# Reshaping a minibinder for a LuxR family regulator

Target, a LuxR family transcriptional regulator from Actinomycetes (possibly one domain): MLSHSLVSLADELLADARAAHTGRSAKTLHGGRDHALRQTLLAFAAGKRTGKHESPGEATLQVLRGKVVLSTDDGVWEGTEGEYLVLPAQQHDLEAVEDAVVLLTTAVTTHSEA

Starting minibinder, 92 residues: GSVLDDPEAQKEIEKLKRFLNRQKVKLVLAPGYDRKGRKAIVVKLFAIEGKRLVFLVEWRAAYDVSVENLIFQVRIAMAPNVGINFSDKDLQ

The two are predicted to dock like this:
């Protein structure tokens, strides 16, 4: 069994983000080459963002701390602690409005059937 | 502007590529298009296994993404696909 305290890790990752020159930190909780399911904590100092991109696969976002905004051409979603979003397939950008921690879950297929 | 055409951004990307190569990962950046047909940067990571490249993950960054944000996107992709976290200091 593998377990984590998300509360304790969120505190640690926020401290790391605040100390980092880029204002951002990340820690993968579950993943690796042989796993389709991948889960990463992301922490941001206020004003920091991922930058516009499309996700590599299906993804969800869960807000553990603070407030974030997810933007697309078609709209904006705002989320605070306890809120959840299925990420759109289209290009999006995630920005921290306040110091924030999110759990990103991605399902990625890394090979084609022959 | 794109990082693909910016010499200062390319210096930072080369630092990132050297770091990734030491971790047996190859980063490939190429021009491409997103789901809506807009210009994008296709970003790919491969594991280096001897003389072979093994595909790990691909995504599309906005064509005008900053180098700082692109590096962070790579950082997010590295940990779940390779099991390696890295920080700003690792790219010094």
């Amino acid at each position: 069994m593998l377990s984590h305290s998300l509360v304790s890790l969120a505190d640690e990752l926020l401290a790391d983000a605040r100390a980092a020159h880029t204002g951002r930190s990340a820690k993968t909780l579950h993943g690796g080459r042989d796993h389709a399911l991948r889960q990463t904590l992301l922490a941001f100092a206020a004003g920091k963002r991922t930058g516009k991109h499309e996700s590599p696969g299906e993804a969800t976002l869960q807000v553990l701390r603070g407030k974030v905004v997810l933007s697309t051409d078609d709209g904006v979603w705002e989320g605070t602690e306890g809120e959840y979003l299925v990420l759109p397939a289209q290009q999006h950008d995630l920005e921290a409005v306040e110091d924030a921690v999110v759990l990103l879950t991605t399902a990625v297929t890394t090979h084609s059937e022959a | 502007g794109s990082v693909l055409d910016d010499p200062e951004a390319q210096k930072e990307i080369e630092k990132l590529k050297r770091f990734l190569n030491r971790q047996k990962v190859k980063l490939v950046l190429a021009p491409g298009y997103d789901r809506k047909g807009r210009k994008a940067i296709v970003v790919k990571l491969f594991a280096i296994e001897g003389k072979r490249l093994v595909f790990l993950v691909e995504w599309r960054a906005a064509y005008d993404v900053s180098v700082e944000n692109l590096i962070f996107q790579v950082r997010i992709a590295m940990a779940p696909n390779v099991g390696i976290n890295f920080s700003d200091k690792d790219l010094q």

The site spans strands and loops. The binder's third strand pairs with the backbone of target Lys52 and Glu54, its second helix covers target Arg24, Leu42 and Phe44, and its Lys36 and Arg38 form salt bridges with target Asp73. All structures and outcomes here are computed predictions that only experiments could confirm.

Each variant is built on, and compared with, the best design so far, called the incumbent. Mutated residues belong to the binder, and the partners they touch belong to the target.

## 1. Positions 61, 75 and 85

Problem: What follows from Ala61 to Ser, Arg75 to Gln and Asn85 to Asp? Ala61 grazes target Lys52, helical Arg75 hydrogen-bonds to Arg24's backbone, and loop residue Asn85 brushes Thr28.

Solution: The variant ranks about level, so the starting design stays. Ser61 hydrogen-bonds to Lys52's backbone and Asp85 to Thr28, while Gln75 loses the Arg24 bond. Gains and losses may cancel.

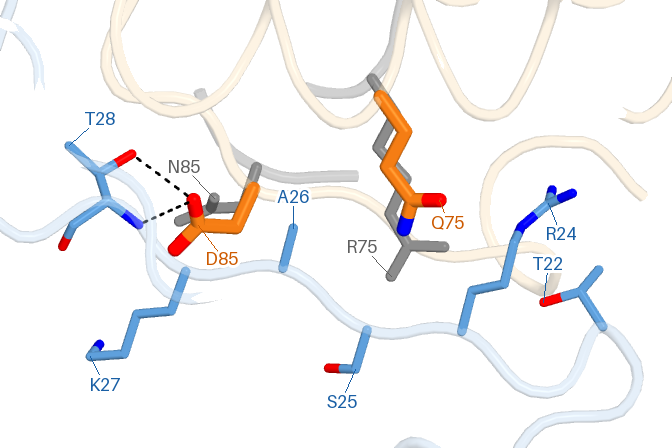
Asn85 to Asp and Arg75 to Gln near target Arg24 and Thr28, with old side chains gray, new ones orange and target residues blue. Dashes in these pictures mark polar contacts in a single prediction; only those that persist from model to model count as bonds in the text.

## 2. Positions 62, 68 and 81

Problem: Strand residue Ala62 pairs with target Lys52, while on the helix Glu68 salt-bridges Arg24 and Asn81 hydrogen-bonds to Arg38. How do Ala62 to Gln, Glu68 to Asp and Asn81 to Met fare?

Solution: They rank lower. Gln62 keeps the pairing, Asp68 loses the bridge, and Met81 rests against target Arg38. Binder Lys36 also loses its bridge to target Asp73, which may contribute.

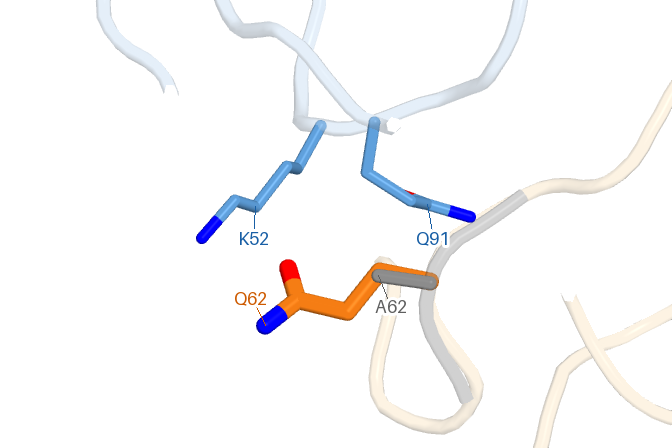
Ala62 to Gln beside target Lys52 and Gln91.

## 3. Positions 30 and 75

Problem: What about Ala30 to Ser with Arg75 to Gln? Ala30, on the first strand, has no steady partner, and Arg75 bonds to target Arg24's backbone.

Solution: This variant ranks higher and becomes the incumbent. Gln75 lies against Ala26, while Ser30 finds no partner. Elsewhere, binder Trp59 reaches target His53 and binder Glu68 bridges to target Lys48. Removing positive charge near Arg24 may help, although Gln75 brought no net gain in variant 1.

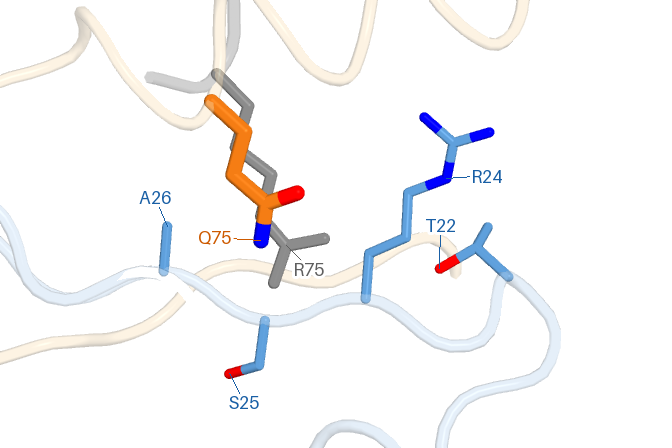
Arg75 to Gln beside target Arg24, Ser25 and Ala26.

## 4. Positions 55 and 72

Problem: Strand residue Phe55 skims target His111, and helical Phe72 nestles among Arg24, Leu42, Phe44, Arg49 and Thr50. What do Phe55 to Thr and Phe72 to Tyr do?

Solution: The design is less likely to bind, by the model. Thr55 remains peripheral, and Tyr72 loses Leu42, suggesting that a hydroxyl fits poorly in this partly hydrophobic pocket.

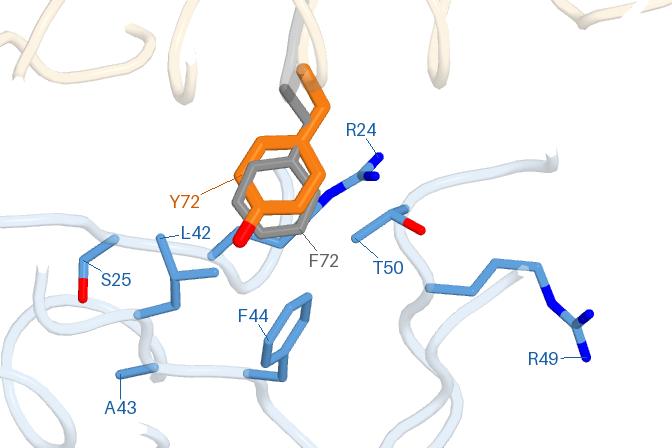
Phe72 to Tyr among target Arg24, Leu42 and Phe44.

## 5. Positions 54, 57 and 69

Problem: Where do Val54 to Tyr, Val57 to Leu and Asn69 to Leu lead? The strand valines touch target Arg33 and Pro56, respectively, and helical Asn69 hydrogen-bonds to Arg24.

Solution: The variant ranks lower. Tyr54 keeps Arg33, Leu57 adds Val108, and Leu69 adds Arg49 but cannot hydrogen-bond through its side chain. Extra packing may not repay that loss.

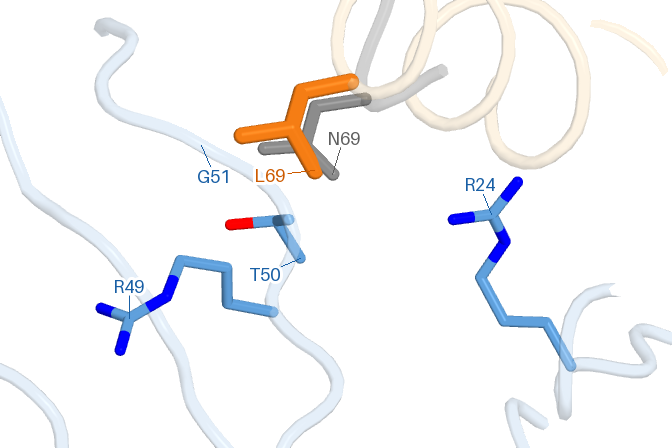
Asn69 to Leu near target Arg24, Arg49 and Thr50.

## 6. Positions 72, 76 and 78

Problem: On the helix, Phe72 and Ile76 both cover target Leu42, and Met78's backbone bonds to Thr28. What happens with Phe72 to Ser, Ile76 to Lys and Met78 to Arg?

Solution: The design ranks far lower, and the model cannot place it reliably on the target. Replacing hydrophobic side chains with polar and charged ones probably undermines the helix's binding face.

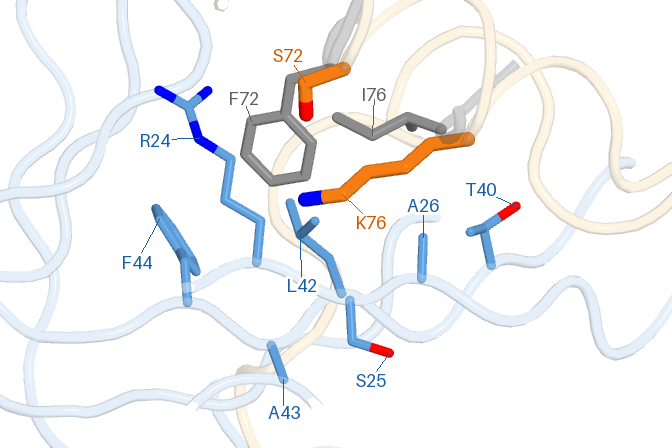
Phe72 to Ser and Ile76 to Lys, laid onto the earlier design's pose near target Leu42 and Phe44.

## 7. Positions 34 and 62

Problem: Asp34, on the first strand, sits near the like-charged target Glu54, and Ala62 pairs with Lys52. How does the model judge Asp34 to Ala with Ala62 to Met?

Solution: It finds binding far less likely. Ala34 touches Gln91 and Met62 keeps the pairing, but binder Lys36 loses target Asp73 and Gln90. Disturbing that loop may outweigh any relief from repulsion.

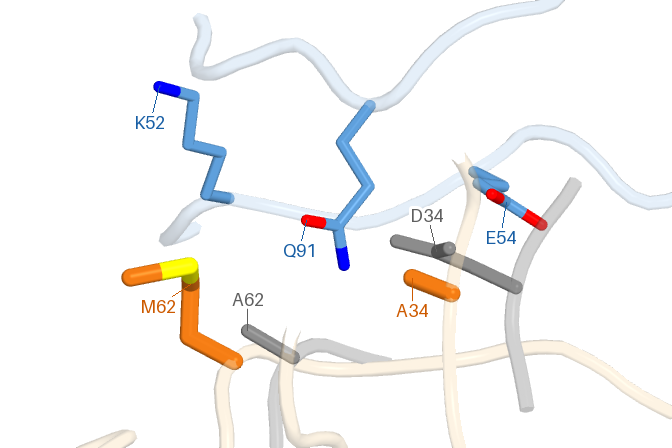
Ala62 to Met and Asp34 to Ala near target Lys52, Glu54 and Gln91.

## 8. Positions 59, 69 and 88

Problem: What comes of Trp59 to Phe, Asn69 to Asp and Asp88 to Phe? Strand residue Trp59 covers target His53 and Pro56, Asn69 bonds to Arg24, and loop residue Asp88 bonds to Thr22's backbone.

Solution: The combination ranks lower. Asp69 gains a salt bridge with Arg24, but Phe59 loses His53 and Phe88 meets Thr22 without a hydrogen bond. No single cause is isolated.

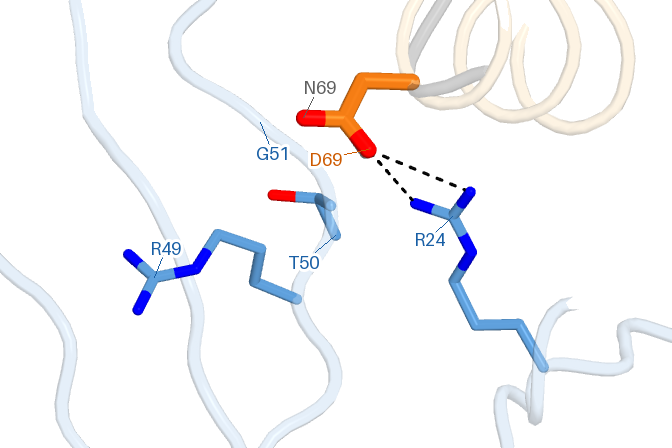
Asn69 to Asp beside target Arg24, Thr50 and Gly51.

## 9. Positions 58, 81 and 83

Problem: Strand residue Glu58 grazes target Pro56, Asn81 now brushes Gly32, and loop residue Gly83 lacks a steady partner. What if Glu58 to Tyr, Asn81 to Lys and Gly83 to Tyr are combined?

Solution: Binding is less likely, by the model. Lys81 hydrogen-bonds to His35, while neither tyrosine gains a firm contact. These local contacts do not explain the drop.

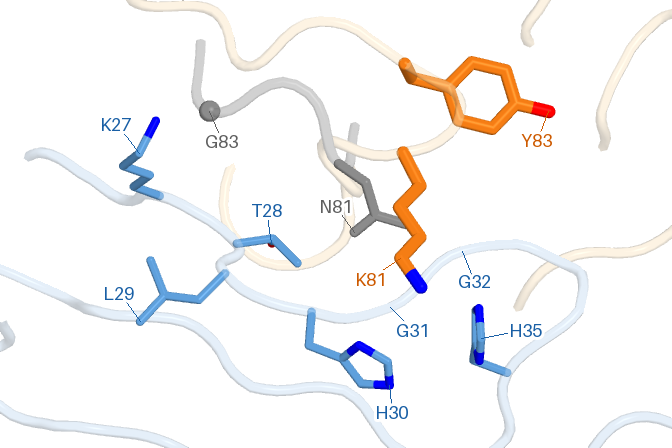
Asn81 to Lys and Gly83 to Tyr near target Gly32 and His35.

## 10. Positions 35 and 79

Problem: Loop residue Arg35 lies against target Glu54 and Ala89, and helical Ala79 skims Thr28. How do Arg35 to Ile and Ala79 to Tyr compare?

Solution: They rank far lower. Ile35 touches Glu54 and Gln90, Tyr79 leans on Thr28, and binder Lys36 switches from target Asp73 to Asp74. A branched hydrophobe may suit this polar patch poorly, or the tyrosine may crowd the helix.

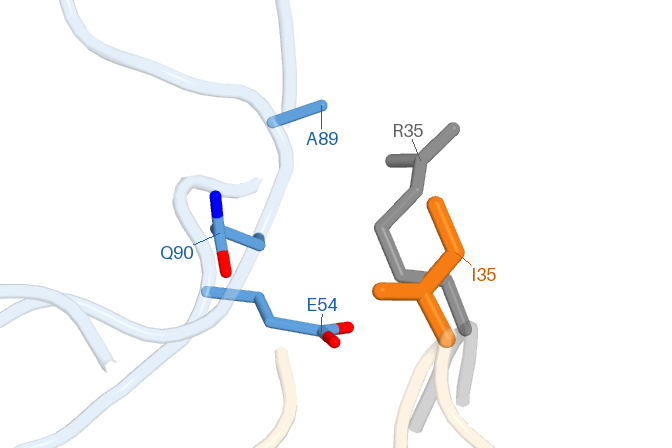
Arg35 to Ile beside target Glu54, Ala89 and Gln90.

## 11. Positions 38 and 57

Problem: What is the effect of Arg38 to Lys and Val57 to Phe, both on strands? Binder Arg38 salt-bridges target Asp73, and Val57 touches Pro56.

Solution: The pair ranks lower. Lys38 keeps the bridge but approaches the like-charged Lys52. Phe57 adds Val108, yet binder Trp59 loses target His53 and Pro56, perhaps displaced by the new ring.

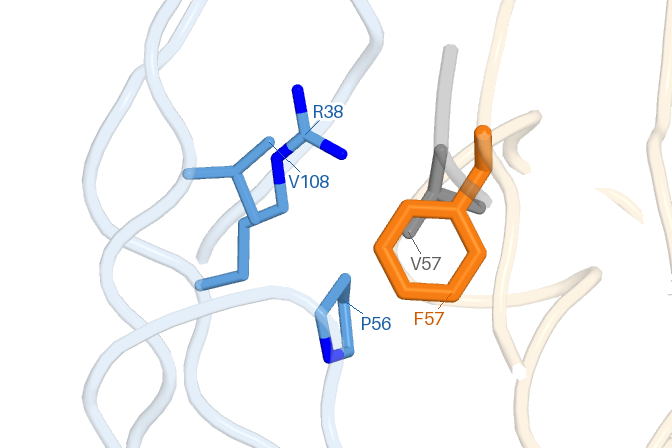
Val57 to Phe near target Pro56 and Val108.

## 12. Positions 72 and 88

Problem: Phe72 fills the pocket at target Leu42 and Phe44, and Asp88 bonds to Thr22's backbone. What do Phe72 to Ser and Asp88 to His bring?

Solution: The variant is far less likely to bind, by the model. Ser72 hydrogen-bonds to Arg24 but reaches none of its other former neighbours, and His88 touches His21 and Thr22. The vacated pocket is the likeliest cause.

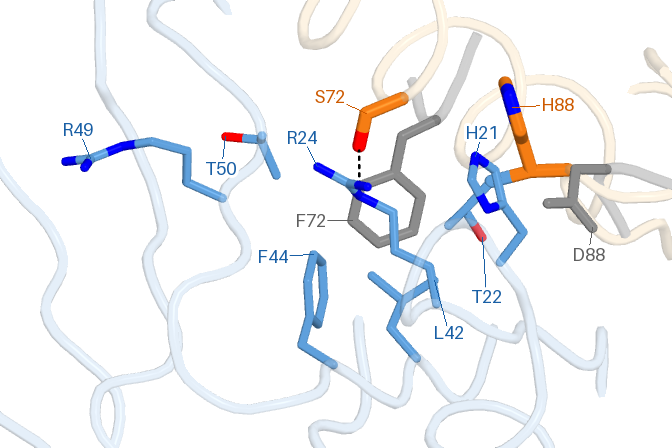
Phe72 to Ser and Asp88 to His near target Thr22, Arg24 and Phe44.

## 13. Positions 54 and 55

Problem: How does the third strand take Val54 to Glu and Phe55 to Leu? Val54 rests on target Arg33, and Phe55 skims His111.

Solution: The result ranks lower. Neither new residue holds a steady contact, so Glu54 forms no lasting bridge with Arg33 despite its opposite charge. Lost packing may be responsible.

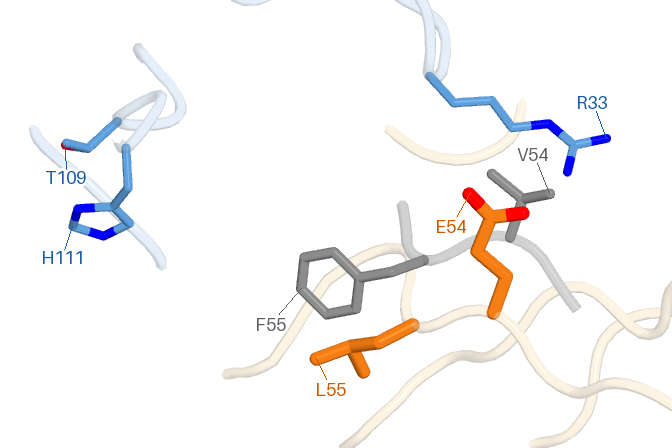
Val54 to Glu and Phe55 to Leu near target Arg33 and His111.

## 14. Positions 60 and 75

Problem: Strand residue Arg60 pairs with target Glu54's backbone, and Gln75 touches Ala26. Where do Arg60 to His and Gln75 to His place the design?

Solution: It ranks far lower. His60 keeps the pairing and adds a hydrogen bond to Glu54, His75 disengages, and binder Lys36 loses target Asp73. Less positive charge near Glu54 may matter, but the contacts hardly explain so large a fall.

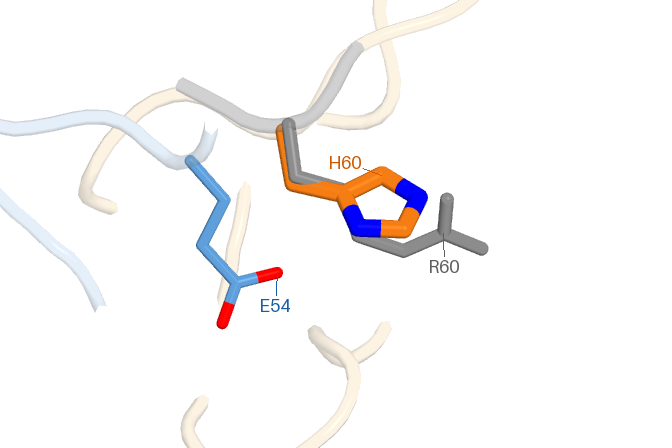
Arg60 to His beside target Glu54.

## 15. Positions 58, 68 and 76

Problem: What results from Glu58 to Trp, Glu68 to Gln and Ile76 to His? Glu58 grazes target Pro56, Glu68 bridges Arg24 and Lys48, and Ile76 covers Leu42.

Solution: By the model, binding becomes far less likely. Trp58 only brushes Glu113, Gln68 loses the bridges, and His76 still meets Leu42. A polar ring on that hydrophobic patch is a plausible liability.

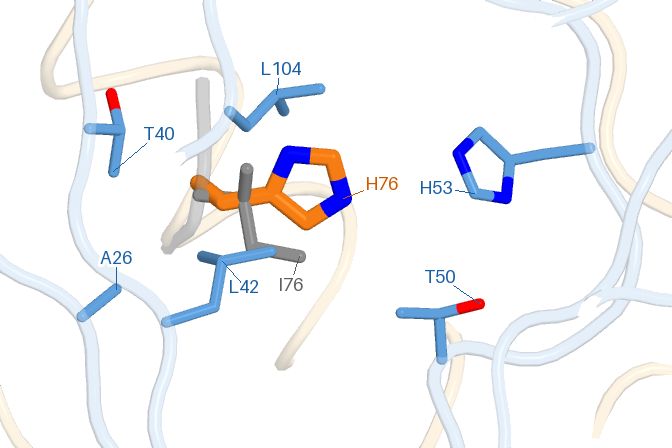
Ile76 to His among target Leu42, His53 and Leu104.

## 16. Positions 58, 68 and 80

Problem: Glu58 grazes target Pro56, Glu68 bridges Arg24 and Lys48, and helical Pro80 skims Thr28. What about Glu58 to Gln, Glu68 to Asp and Pro80 to Gln?

Solution: The variant ranks higher and becomes the incumbent. Gln58 stays peripheral, and Asp68 gives up the bridges to touch Thr22. Gln80 forms a backbone hydrogen bond with Gly32, and binder Asn85 bonds to target Thr28. Replacing rigid proline may help the helix end settle, though no mutation is tested alone.

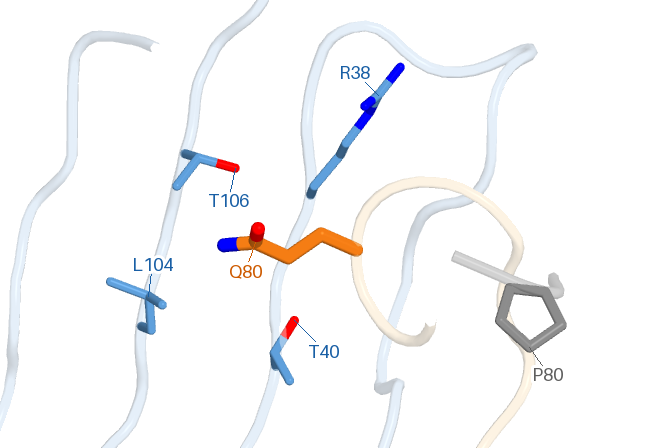
Pro80 to Gln near target Arg38, Thr40 and Thr106, with the old binder laid onto the new pose.

## 17. Positions 35, 69 and 76

Problem: How do Arg35 to Glu, Asn69 to Arg and Ile76 to Lys fare? Arg35 lies against target Glu54, Asn69 bonds to Arg24, and Ile76 covers Leu42.

Solution: They rank lower. Glu35 faces Glu54 and Arg69 faces Arg49, both like-charge pairings. Lys76 bonds to His53 but brings charge against Leu42 and Leu104. Repulsion and the cost of burying charge may both contribute.

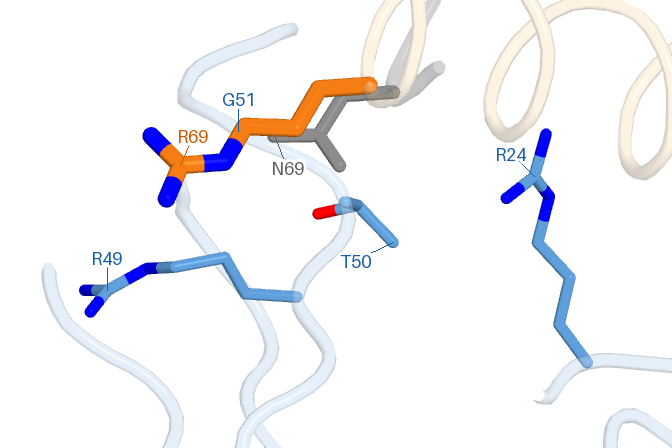
Asn69 to Arg near target Arg24 and Arg49.

## What does this target want from a binder?

The best design is variant 16, which ranks far higher than the start. It carries Ala30 to Ser, Glu58 to Gln, Glu68 to Asp, Arg75 to Gln and Pro80 to Gln.

Final sequence: GSVLDDPEAQKEIEKLKRFLNRQKVKLVLSPGYDRKGRKAIVVKLFAIEGKRLVFLVQWRAAYDVSVDNLIFQVQIAMAQNVGINFSDKDLQ

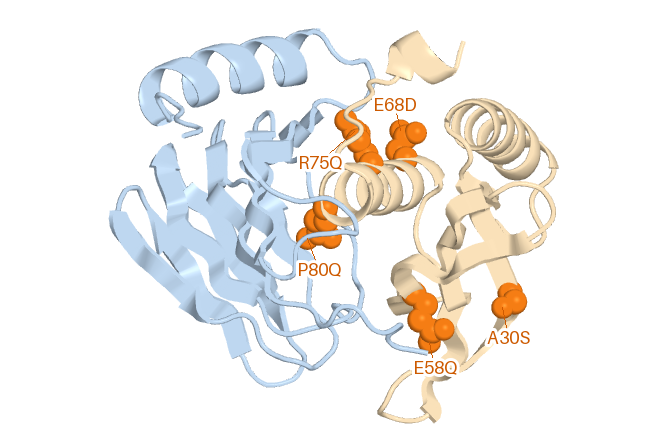
The final complex, with the target pale blue, the binder pale orange and side chains that differ from the start as orange spheres.

The predictions favor a hydrophobic centre on the binder's helix, with Phe72 against target Leu42 and Phe44 and Ile76 against Leu42. Around it, they favor neutral polar side chains: binder Asn69 hydrogen-bonding to target Arg24, and glutamine at binder positions 75 and 80. The salt bridges from binder position 68 appear dispensable.

They also favor keeping the backbone pairing of binder Arg60 and Ala62 with target Glu54 and Lys52, along with the binder's basic patch of Arg35, Lys36 and Arg38, which faces target Glu54 and Asp73. Variants seen to lose the bridge from Lys36 to Asp73 consistently rank lower.

The model disfavors small or polar replacements at binder positions 72 and 76, new like-charge pairs, and added bulk at the rim. Because every variant combines mutations, these position-by-position preferences remain inferences.